# Mutating a nanobody against a bacterial DUF3806 domain-containing protein

Target sequence: MRTQLEFVSDAFPAYPQESDSINPGIWGRRLAEFIATGLTAHGFQPGEPIAEDWGWCVPIQHDAFPMFVGCSNQVEPGGNRFLCLIDPSTPTVKKGFFKRIDTRADVERLAQALEAALRTSPEVRDLAWTEDSGSDEDES

Starting nanobody: DVQLQESGGGLVQAGGSLRLSCAASGSVSSFMYMGWWRQAPGKEREFVARIGLSGYTDLADSVKGRFTISIDSAENTLALQMNRLKPEDTAVYYCFARNRGKYWGQGTQVTVSS

Structure prediction before any mutation:
């Protein structure tokens, strides 16, 4: 499943005071706001971005199961490398006690919309879907 | 900026249980997701379980129904409850956390004797 999107952009700097004493060096509010606008244009219903101690969370209204896009600058120096992470990252979720719902189609539709929204910004570069394999595992 | 420390590994007989814990320390108290990976001798590190931002979990097929992943977000403590352990579960188990960076623990040995 495509759930981790990494890229470089100078279009999403921190707001003044966004990196306060609680979260020094961490931001993503401009990115989260941009994504919320872009996802709305692609037929999703994002809510207000929510501040987290790692960045910003964009909740996505969805009847079958909650969805979210997490937004943050990466640890890398320079402050222009970003991560967007789609949740759920699991191929199924439980609905009640006995039922699992397949997430793959909804997550892929969100992934396509997210990539499309980011590509409307001409300053987005090196956009790549990644995975945390823990090894040199072949992705083919 | 973030450090992960696993605990709870050891030697157990097949059919037994272990509970692994992973404590996070440093400047950040939450993560977009956390998980467990394992590496047996001579094999590549493989996925075991993850828990996401919304609390949804995913487990490798080989451990479904036997392992449970949980998180105490107030204490940044990740747990892996391992039941009905098999010799094939013998590995070094690594805690992993993802937010703006990727953080790996040093690993804890789990050995399941037949």

The site combined a partly hydrophobic patch of target strands (Phe68, Gly70, Leu83, Leu85) with loops carrying Trp54, Gln74 and Val75. The target also presented several acidic side chains: Glu6, Asp53, Asp87 and Asp132. All three nanobody CDRs and some framework residues made contact.

The effects on binding described here, like the structures, were computed by a prediction model, and none was measured at the bench. Residues are numbered sequentially along each chain, without an antibody scheme. Each design was made from and compared with the best so far, called the reference, which was initially the starting nanobody.

## Design 1: M32L + R100Y

Met32 in CDR1 lay against target Trp54, Gly70, Leu83 and Leu85. Arg100 in CDR3 hydrogen-bonded to the backbone of target Gly25, touched Ile26 and Gln74, and paired backbone to backbone with Val75.

Predicted affinity fell, and the nanobody could not be placed reliably. Branched leucine may have fitted less well than flexible methionine, or tyrosine may have disturbed CDR3; the effects were not separated.

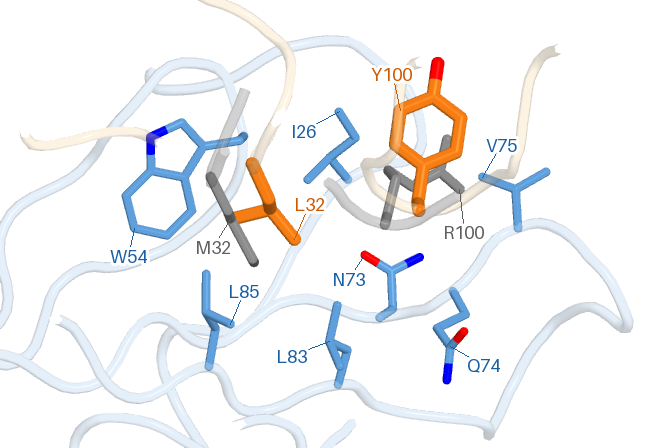
M32L and R100Y, with old side chains in gray, new ones in orange and target residues, including Trp54, Val75 and Leu85, in blue. The close-ups each come from a single predicted structure, whose polar contacts are dashed; only those that persist from model to model count as bonds in the text.

## Design 2: R50D + R100F

Arg50 in CDR2 only grazed target Ser89, while the binder's Arg100 lay among target Gly25, Ile26, Gln74 and Val75.

This design was predicted to bind more weakly and gave no dependable binding geometry. Removing two positive charges and adding a negative one plausibly suited the acidic site poorly.

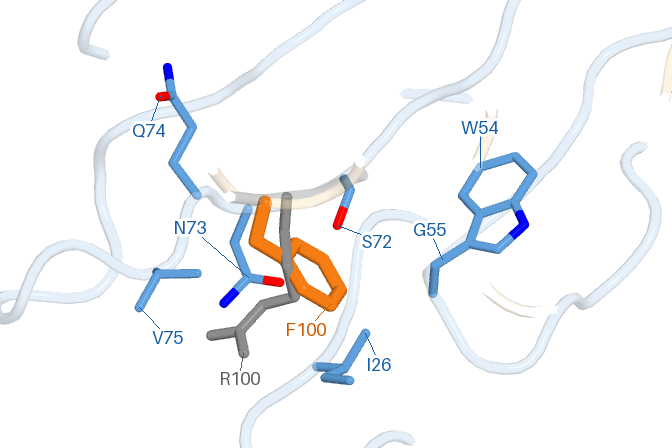
R100F, laid onto the reference pose, near target Ile26, Gln74 and Val75.

## Design 3: N99G

Asn99 in CDR3 had only marginal contact with target Trp54 and Leu83.

Predicted affinity rose sharply, and this design became the reference. The backbone of Gly99 now hydrogen-bonded to target Gln74. Glycine takes little room and allows unusual backbone angles, either of which may have let the loop settle against the target.

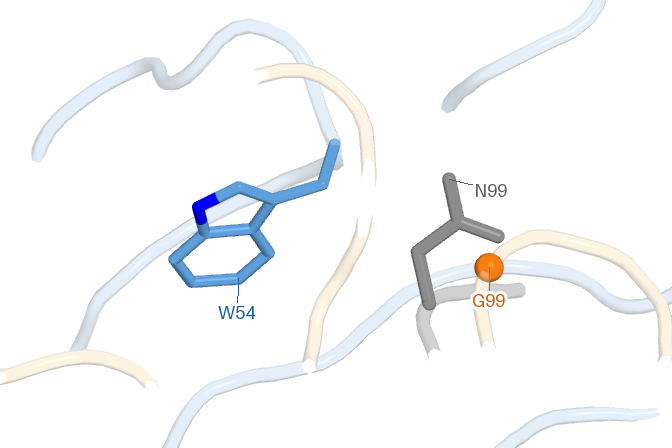
N99G beside target Trp54.

## Design 4: F96I

Phe96 in CDR3 rested against target Asp132.

With isoleucine there, the nanobody was predicted to bind much more weakly, and its position became uncertain. A flat ring probably fitted this spot, or supported CDR3, in a way that a branched aliphatic side chain could not.

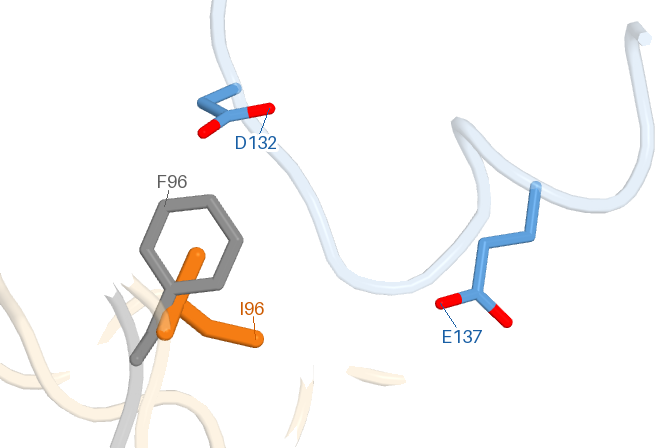
F96I with target Asp132 and Glu137.

## Design 5: Y56R + R100K

Tyr56 in CDR2 leaned on target Pro88 and Val93. The binder's Arg100 touched target Ile26 and hydrogen-bonded to Gly25 and Val75.

Predicted affinity fell steeply, leaving no trustworthy contacts to inspect. Charged arginine may have been a poor partner for the nonpolar proline and valine, although the lysine could also have contributed.

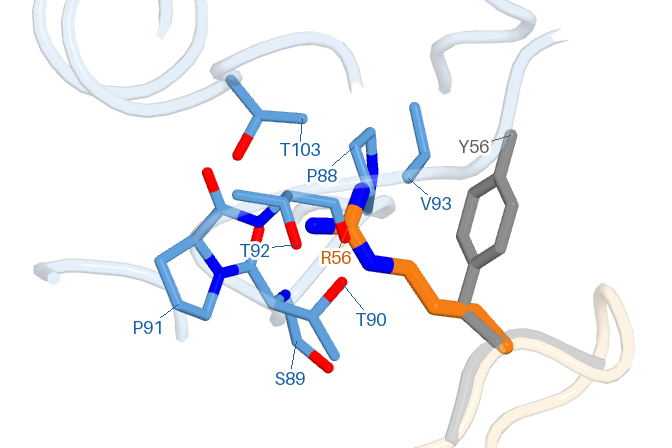
Y56R, superimposed on the reference pose, near target Pro88, Thr90 and Val93.

## Design 6: R100Y

The binder's Arg100, in contact with target Gly25, Ile26 and Val75, was this time mutated alone.

The result was a large fall in predicted affinity, with no reliable model of the complex. Tyrosine was therefore enough to do harm in this background, perhaps because its rigid ring fitted badly between the target loops.

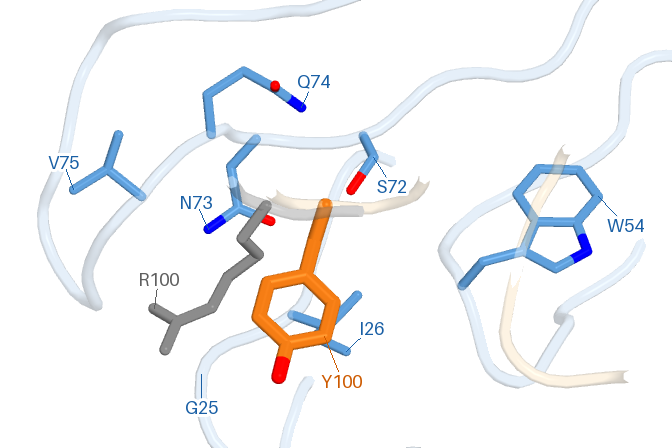
R100Y among target Gly25, Ile26, Gln74 and Val75.

## Design 7: T57D + F96H

Thr57 in CDR2 brushed target Thr90, and Phe96 in CDR3 sat against target Asp132.

Predicted affinity was essentially unchanged, so the reference was kept. Asp57 remained peripheral, while His96 preserved the contact with target Asp132 and added a hydrogen bond to it. Binder Tyr33 and Arg98 gained hydrogen bonds to target Gln4, but binder Arg98 and Lys102 lost their salt bridges to Asp132. These changes may have cancelled, with histidine supplying the flat ring that isoleucine lacked.

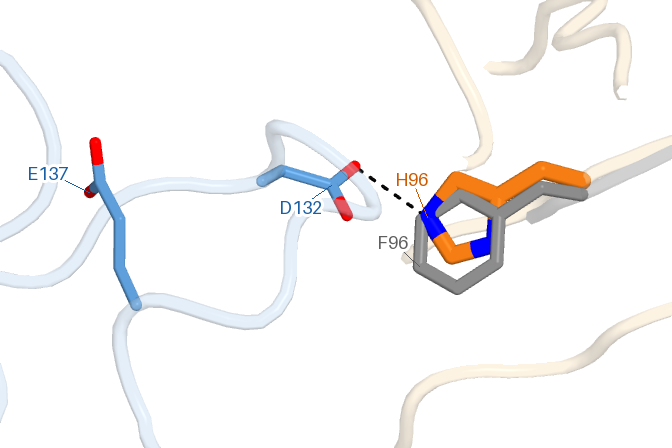
F96H with target Asp132 and Glu137.

## Design 8: S30G + G99Y

Ser30 in CDR1 lightly touched target Asn23, Asp53 and Trp54. The binder's Gly99 made its backbone hydrogen bond to target Gln74.

The pair was predicted to bind far more weakly. Tyr99 lay against target Ile26 and Trp54, but the Gln74 bond was gone, and Gly30 made little contact. Binder Tyr33 and Arg100 also lost packing against target Asp132 and Gly25, respectively. The ring probably displaced CDR3, though added flexibility in CDR1 could not be excluded.

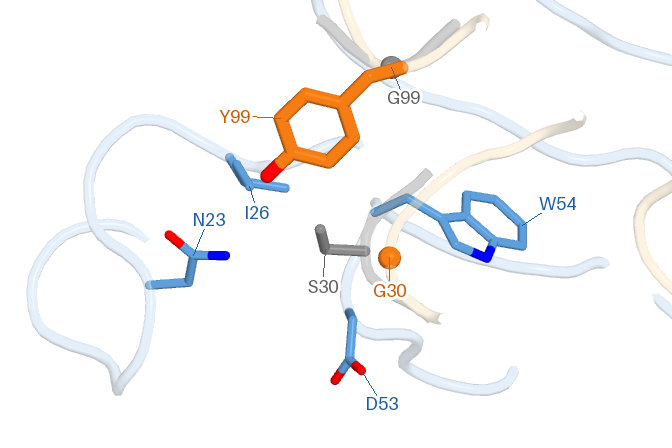
S30G and G99Y near target Asn23, Ile26, Asp53 and Trp54.

## Design 9: S54P

Ser54 in CDR2 touched target Phe68 and hydrogen-bonded to target Asp87.

Predicted affinity fell sharply, and no convincing binding mode emerged. Proline has neither a hydroxyl nor a backbone NH to offer a carboxylate, and it may also have bent the loop out of shape.

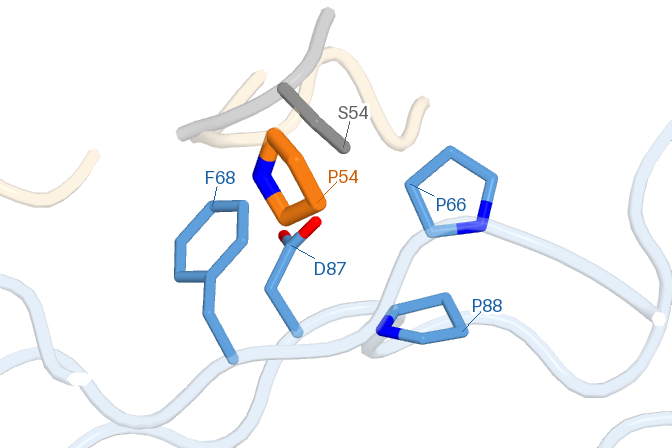
S54P, laid onto the reference pose, beside target Phe68 and Asp87.

## Design 10: S54K + T57I

Both mutations lay in CDR2, where Ser54 met target Phe68 and Asp87 and Thr57 skimmed target Thr90.

This nanobody was predicted to bind much more weakly and could not be positioned with confidence. Lysine might have been expected to pair with Asp87, but the space may have suited only a small side chain. Isoleucine's share of the loss was unknown.

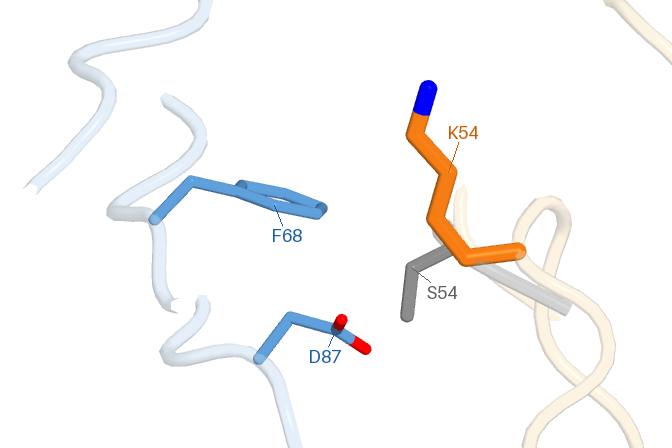
S54K with target Phe68 and Asp87.

## Design 11: F31Y + Y33D

In CDR1, Phe31 made glancing contact with target Trp54, while Tyr33 lay against target Asp132 and hydrogen-bonded to it.

A steep fall in predicted affinity followed, and the modelled interface was unreliable. Replacing a hydrogen-bond donor with a negative charge beside Asp132 seemed the likelier cause, although neither mutation was tried alone.

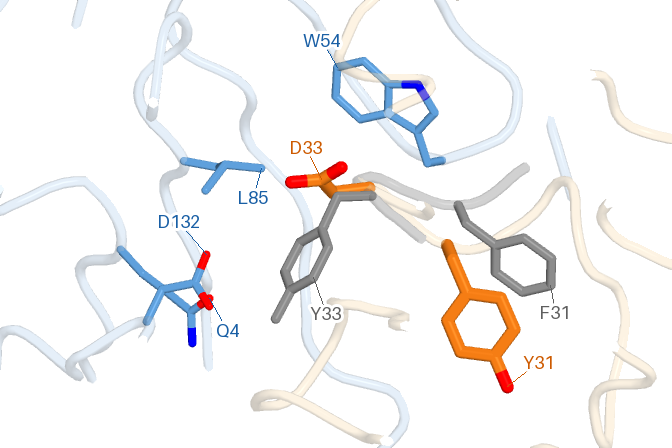
F31Y and Y33D near target Gln4, Trp54, Leu85 and Asp132.

## Design 12: L53M + R100N

Leu53 in CDR2 contacted target Trp54, Phe68, Leu85 and Asp87. Arg100 in CDR3 reached target Gly25 and Ile26 and paired with the Val75 backbone.

The design was predicted to bind more tightly and became the reference, carrying both mutations alongside N99G. Met53 kept the leucine's contacts except Phe68. Asn100 let go of target Gly25 and Ile26 but retained the backbone bond to Val75, and binder Tyr56 gained a hydrogen bond to the backbone of target Pro66. Arginine was thus dispensable here, suggesting that backbone pairing mattered more than its charge. The contacts did not clearly explain the gain, and neither mutation could be credited alone.

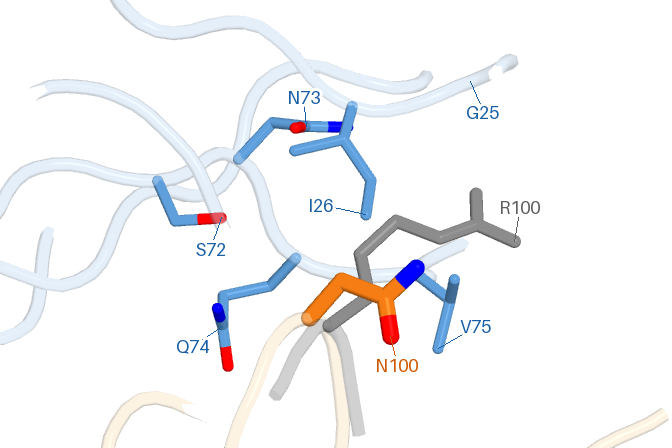
R100N among target Gly25, Ile26, Gln74 and Val75.

## Design 13: Y103W

Tyr103, at the end of CDR3, scarcely reached target Val75.

Predicted affinity held about level, and the mutation was not kept. Trp103 only grazed target Ser140, consistent with a peripheral position where either ring would serve.

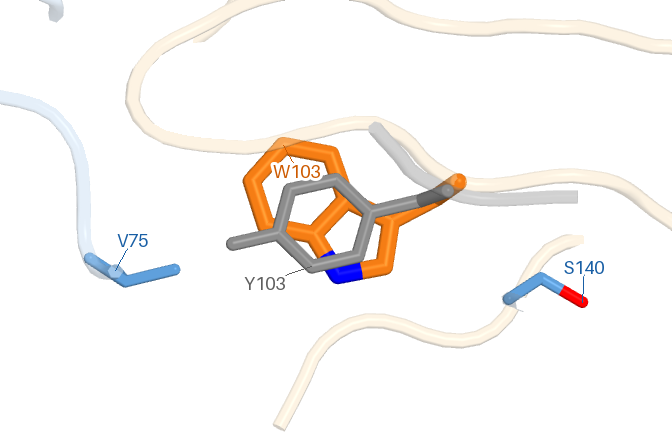
Y103W with target Val75 and Ser140.

## Design 14: S30A + G52F

Ser30 in CDR1 sat at the fringe of target Asn23, Asp53 and Trp54. Gly52 in CDR2 had no consistent target contact.

Predicted affinity rose, and both mutations entered the reference. Phe52 now rested on target Leu85 and Ser89, while Ala30 stayed as marginal as the serine. Binder Met32 gained contact with target Cys71 and binder Arg98 settled against target Asp132, whereas binder Met53 left target Trp54. The new ring plausibly filled unused space over the hydrophobic patch, though its effect was not isolated from the alanine's.

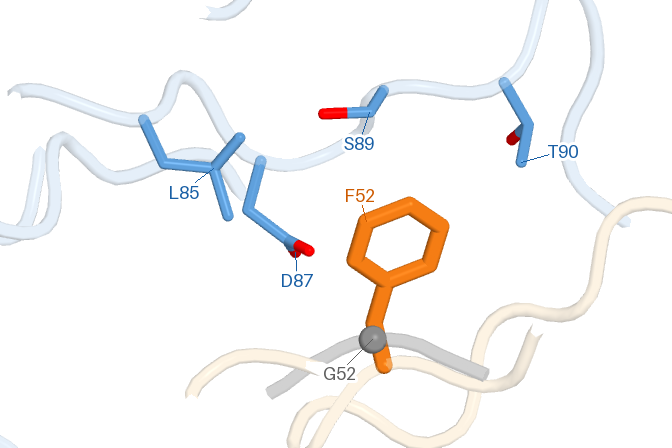
G52F near target Leu85, Asp87, Ser89 and Thr90.

## Design 15: S29M + G101E

Ser29 in CDR1 touched and hydrogen-bonded to target Asp53. Gly101 in CDR3 lay just within reach of target Gln74 and Val75.

The mutant was predicted to bind more weakly. Met29 lost the hydrogen bond and only brushed target Asp53 and Trp54, while Glu101 lay against target Val75. The missing hydroxyl, extra negative charge near an acidic target, or both may have been responsible.

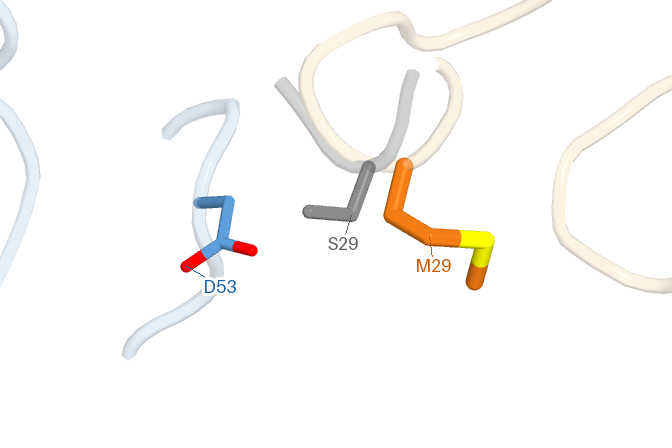
S29M beside target Asp53.

## Design 16: G99D + K102Y

In CDR3, Gly99 bonded through its backbone to target Gln74, and Lys102 formed a salt bridge with target Asp132.

Predicted affinity fell a long way, with no dependable placement on the target. Aspartate put a side chain back where glycine had been favored, and tyrosine could not form a salt bridge; either could have accounted for the loss.

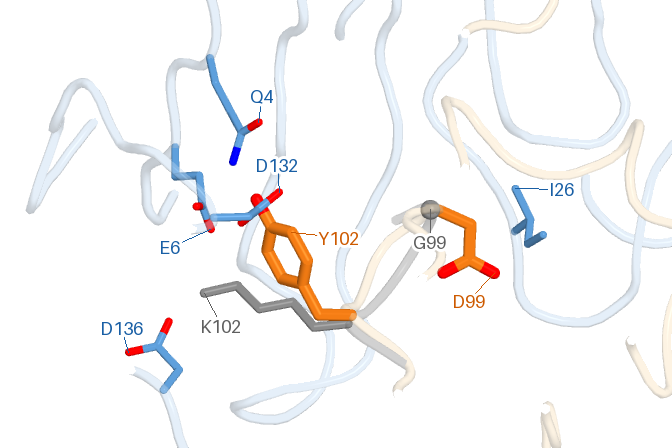
G99D and K102Y, overlaid on the reference pose, with target Glu6, Ile26, Asp132 and Asp136.

## Design 17: A30S + N100Y

Ala30 in CDR1 made faint contact with target Asn23, Asp53 and Trp54. Asn100 in CDR3 touched target Ile26 in this reference and paired with the Val75 backbone.

The design was predicted to bind far more weakly, and its contacts were too uncertain to interpret. Serine had been tolerated at position 30 in earlier references, so tyrosine was the stronger suspect, in line with design 6.

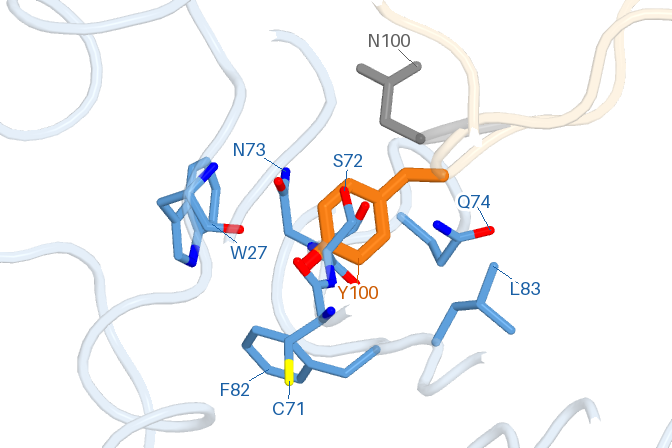
N100Y, laid onto the reference pose, near target Trp27, Ser72, Asn73 and Gln74.

## The final reference

Design 14 was the best overall, carrying S30A + G52F + L53M + N99G + R100N. It was predicted to bind far more tightly than the starting nanobody, and its interface was modelled with confidence.

Final sequence: DVQLQESGGGLVQAGGSLRLSCAASGSVSAFMYMGWWRQAPGKEREFVARIFMSGYTDLADSVKGRFTISIDSAENTLALQMNRLKPEDTAVYYCFARGNGKYWGQGTQVTVSS

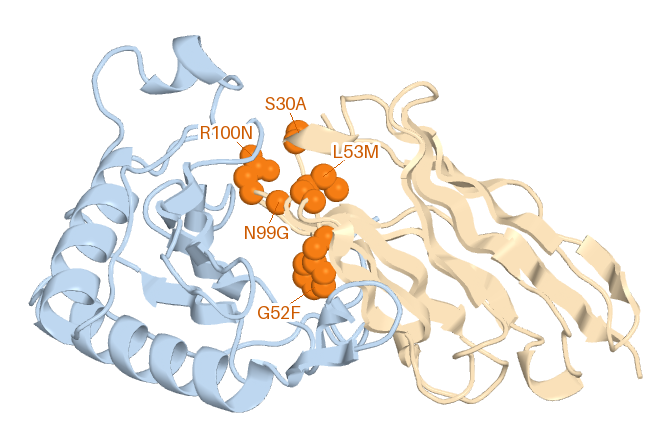
The final complex, with the target in pale blue, the nanobody in pale orange and the mutated side chains as orange spheres.

## What this target wants from a binder

In CDR3, the predictions favored a backbone able to hydrogen-bond to target Gln74 and Val75. Glycine at binder position 99 gave the only gain traced to a single mutation, and position 100 accepted asparagine or arginine.

Over the target's hydrophobic patch, the favored design placed Met32 against Trp54, Leu83 and Leu85, with Phe52 also on Leu85. Binder Tyr56 covered target Pro88 and Val93. Phe52 and Ala30 arrived together, as did Met53 and Asn100, so their individual worth remained uncertain.

The target's acidic residues were best met by hydrogen-bond donors and positive charges: small serines at binder positions 29 and 54 for Asp53 and Asp87, Arg98 for Glu6 and Asp132, and Tyr33 and Lys102 for Asp132. Binder position 96 appeared to need a flat ring, phenylalanine or histidine, while peripheral positions 57 and 103 tolerated aspartate and tryptophan, respectively.

The predictions argued most directly against binder Pro54, Ile96 and Tyr100. With less certainty, because the mutations came in pairs, they also disfavored bulky or acidic residues at 99, long side chains at 29 and 54, and new negative charge facing the target's carboxylates.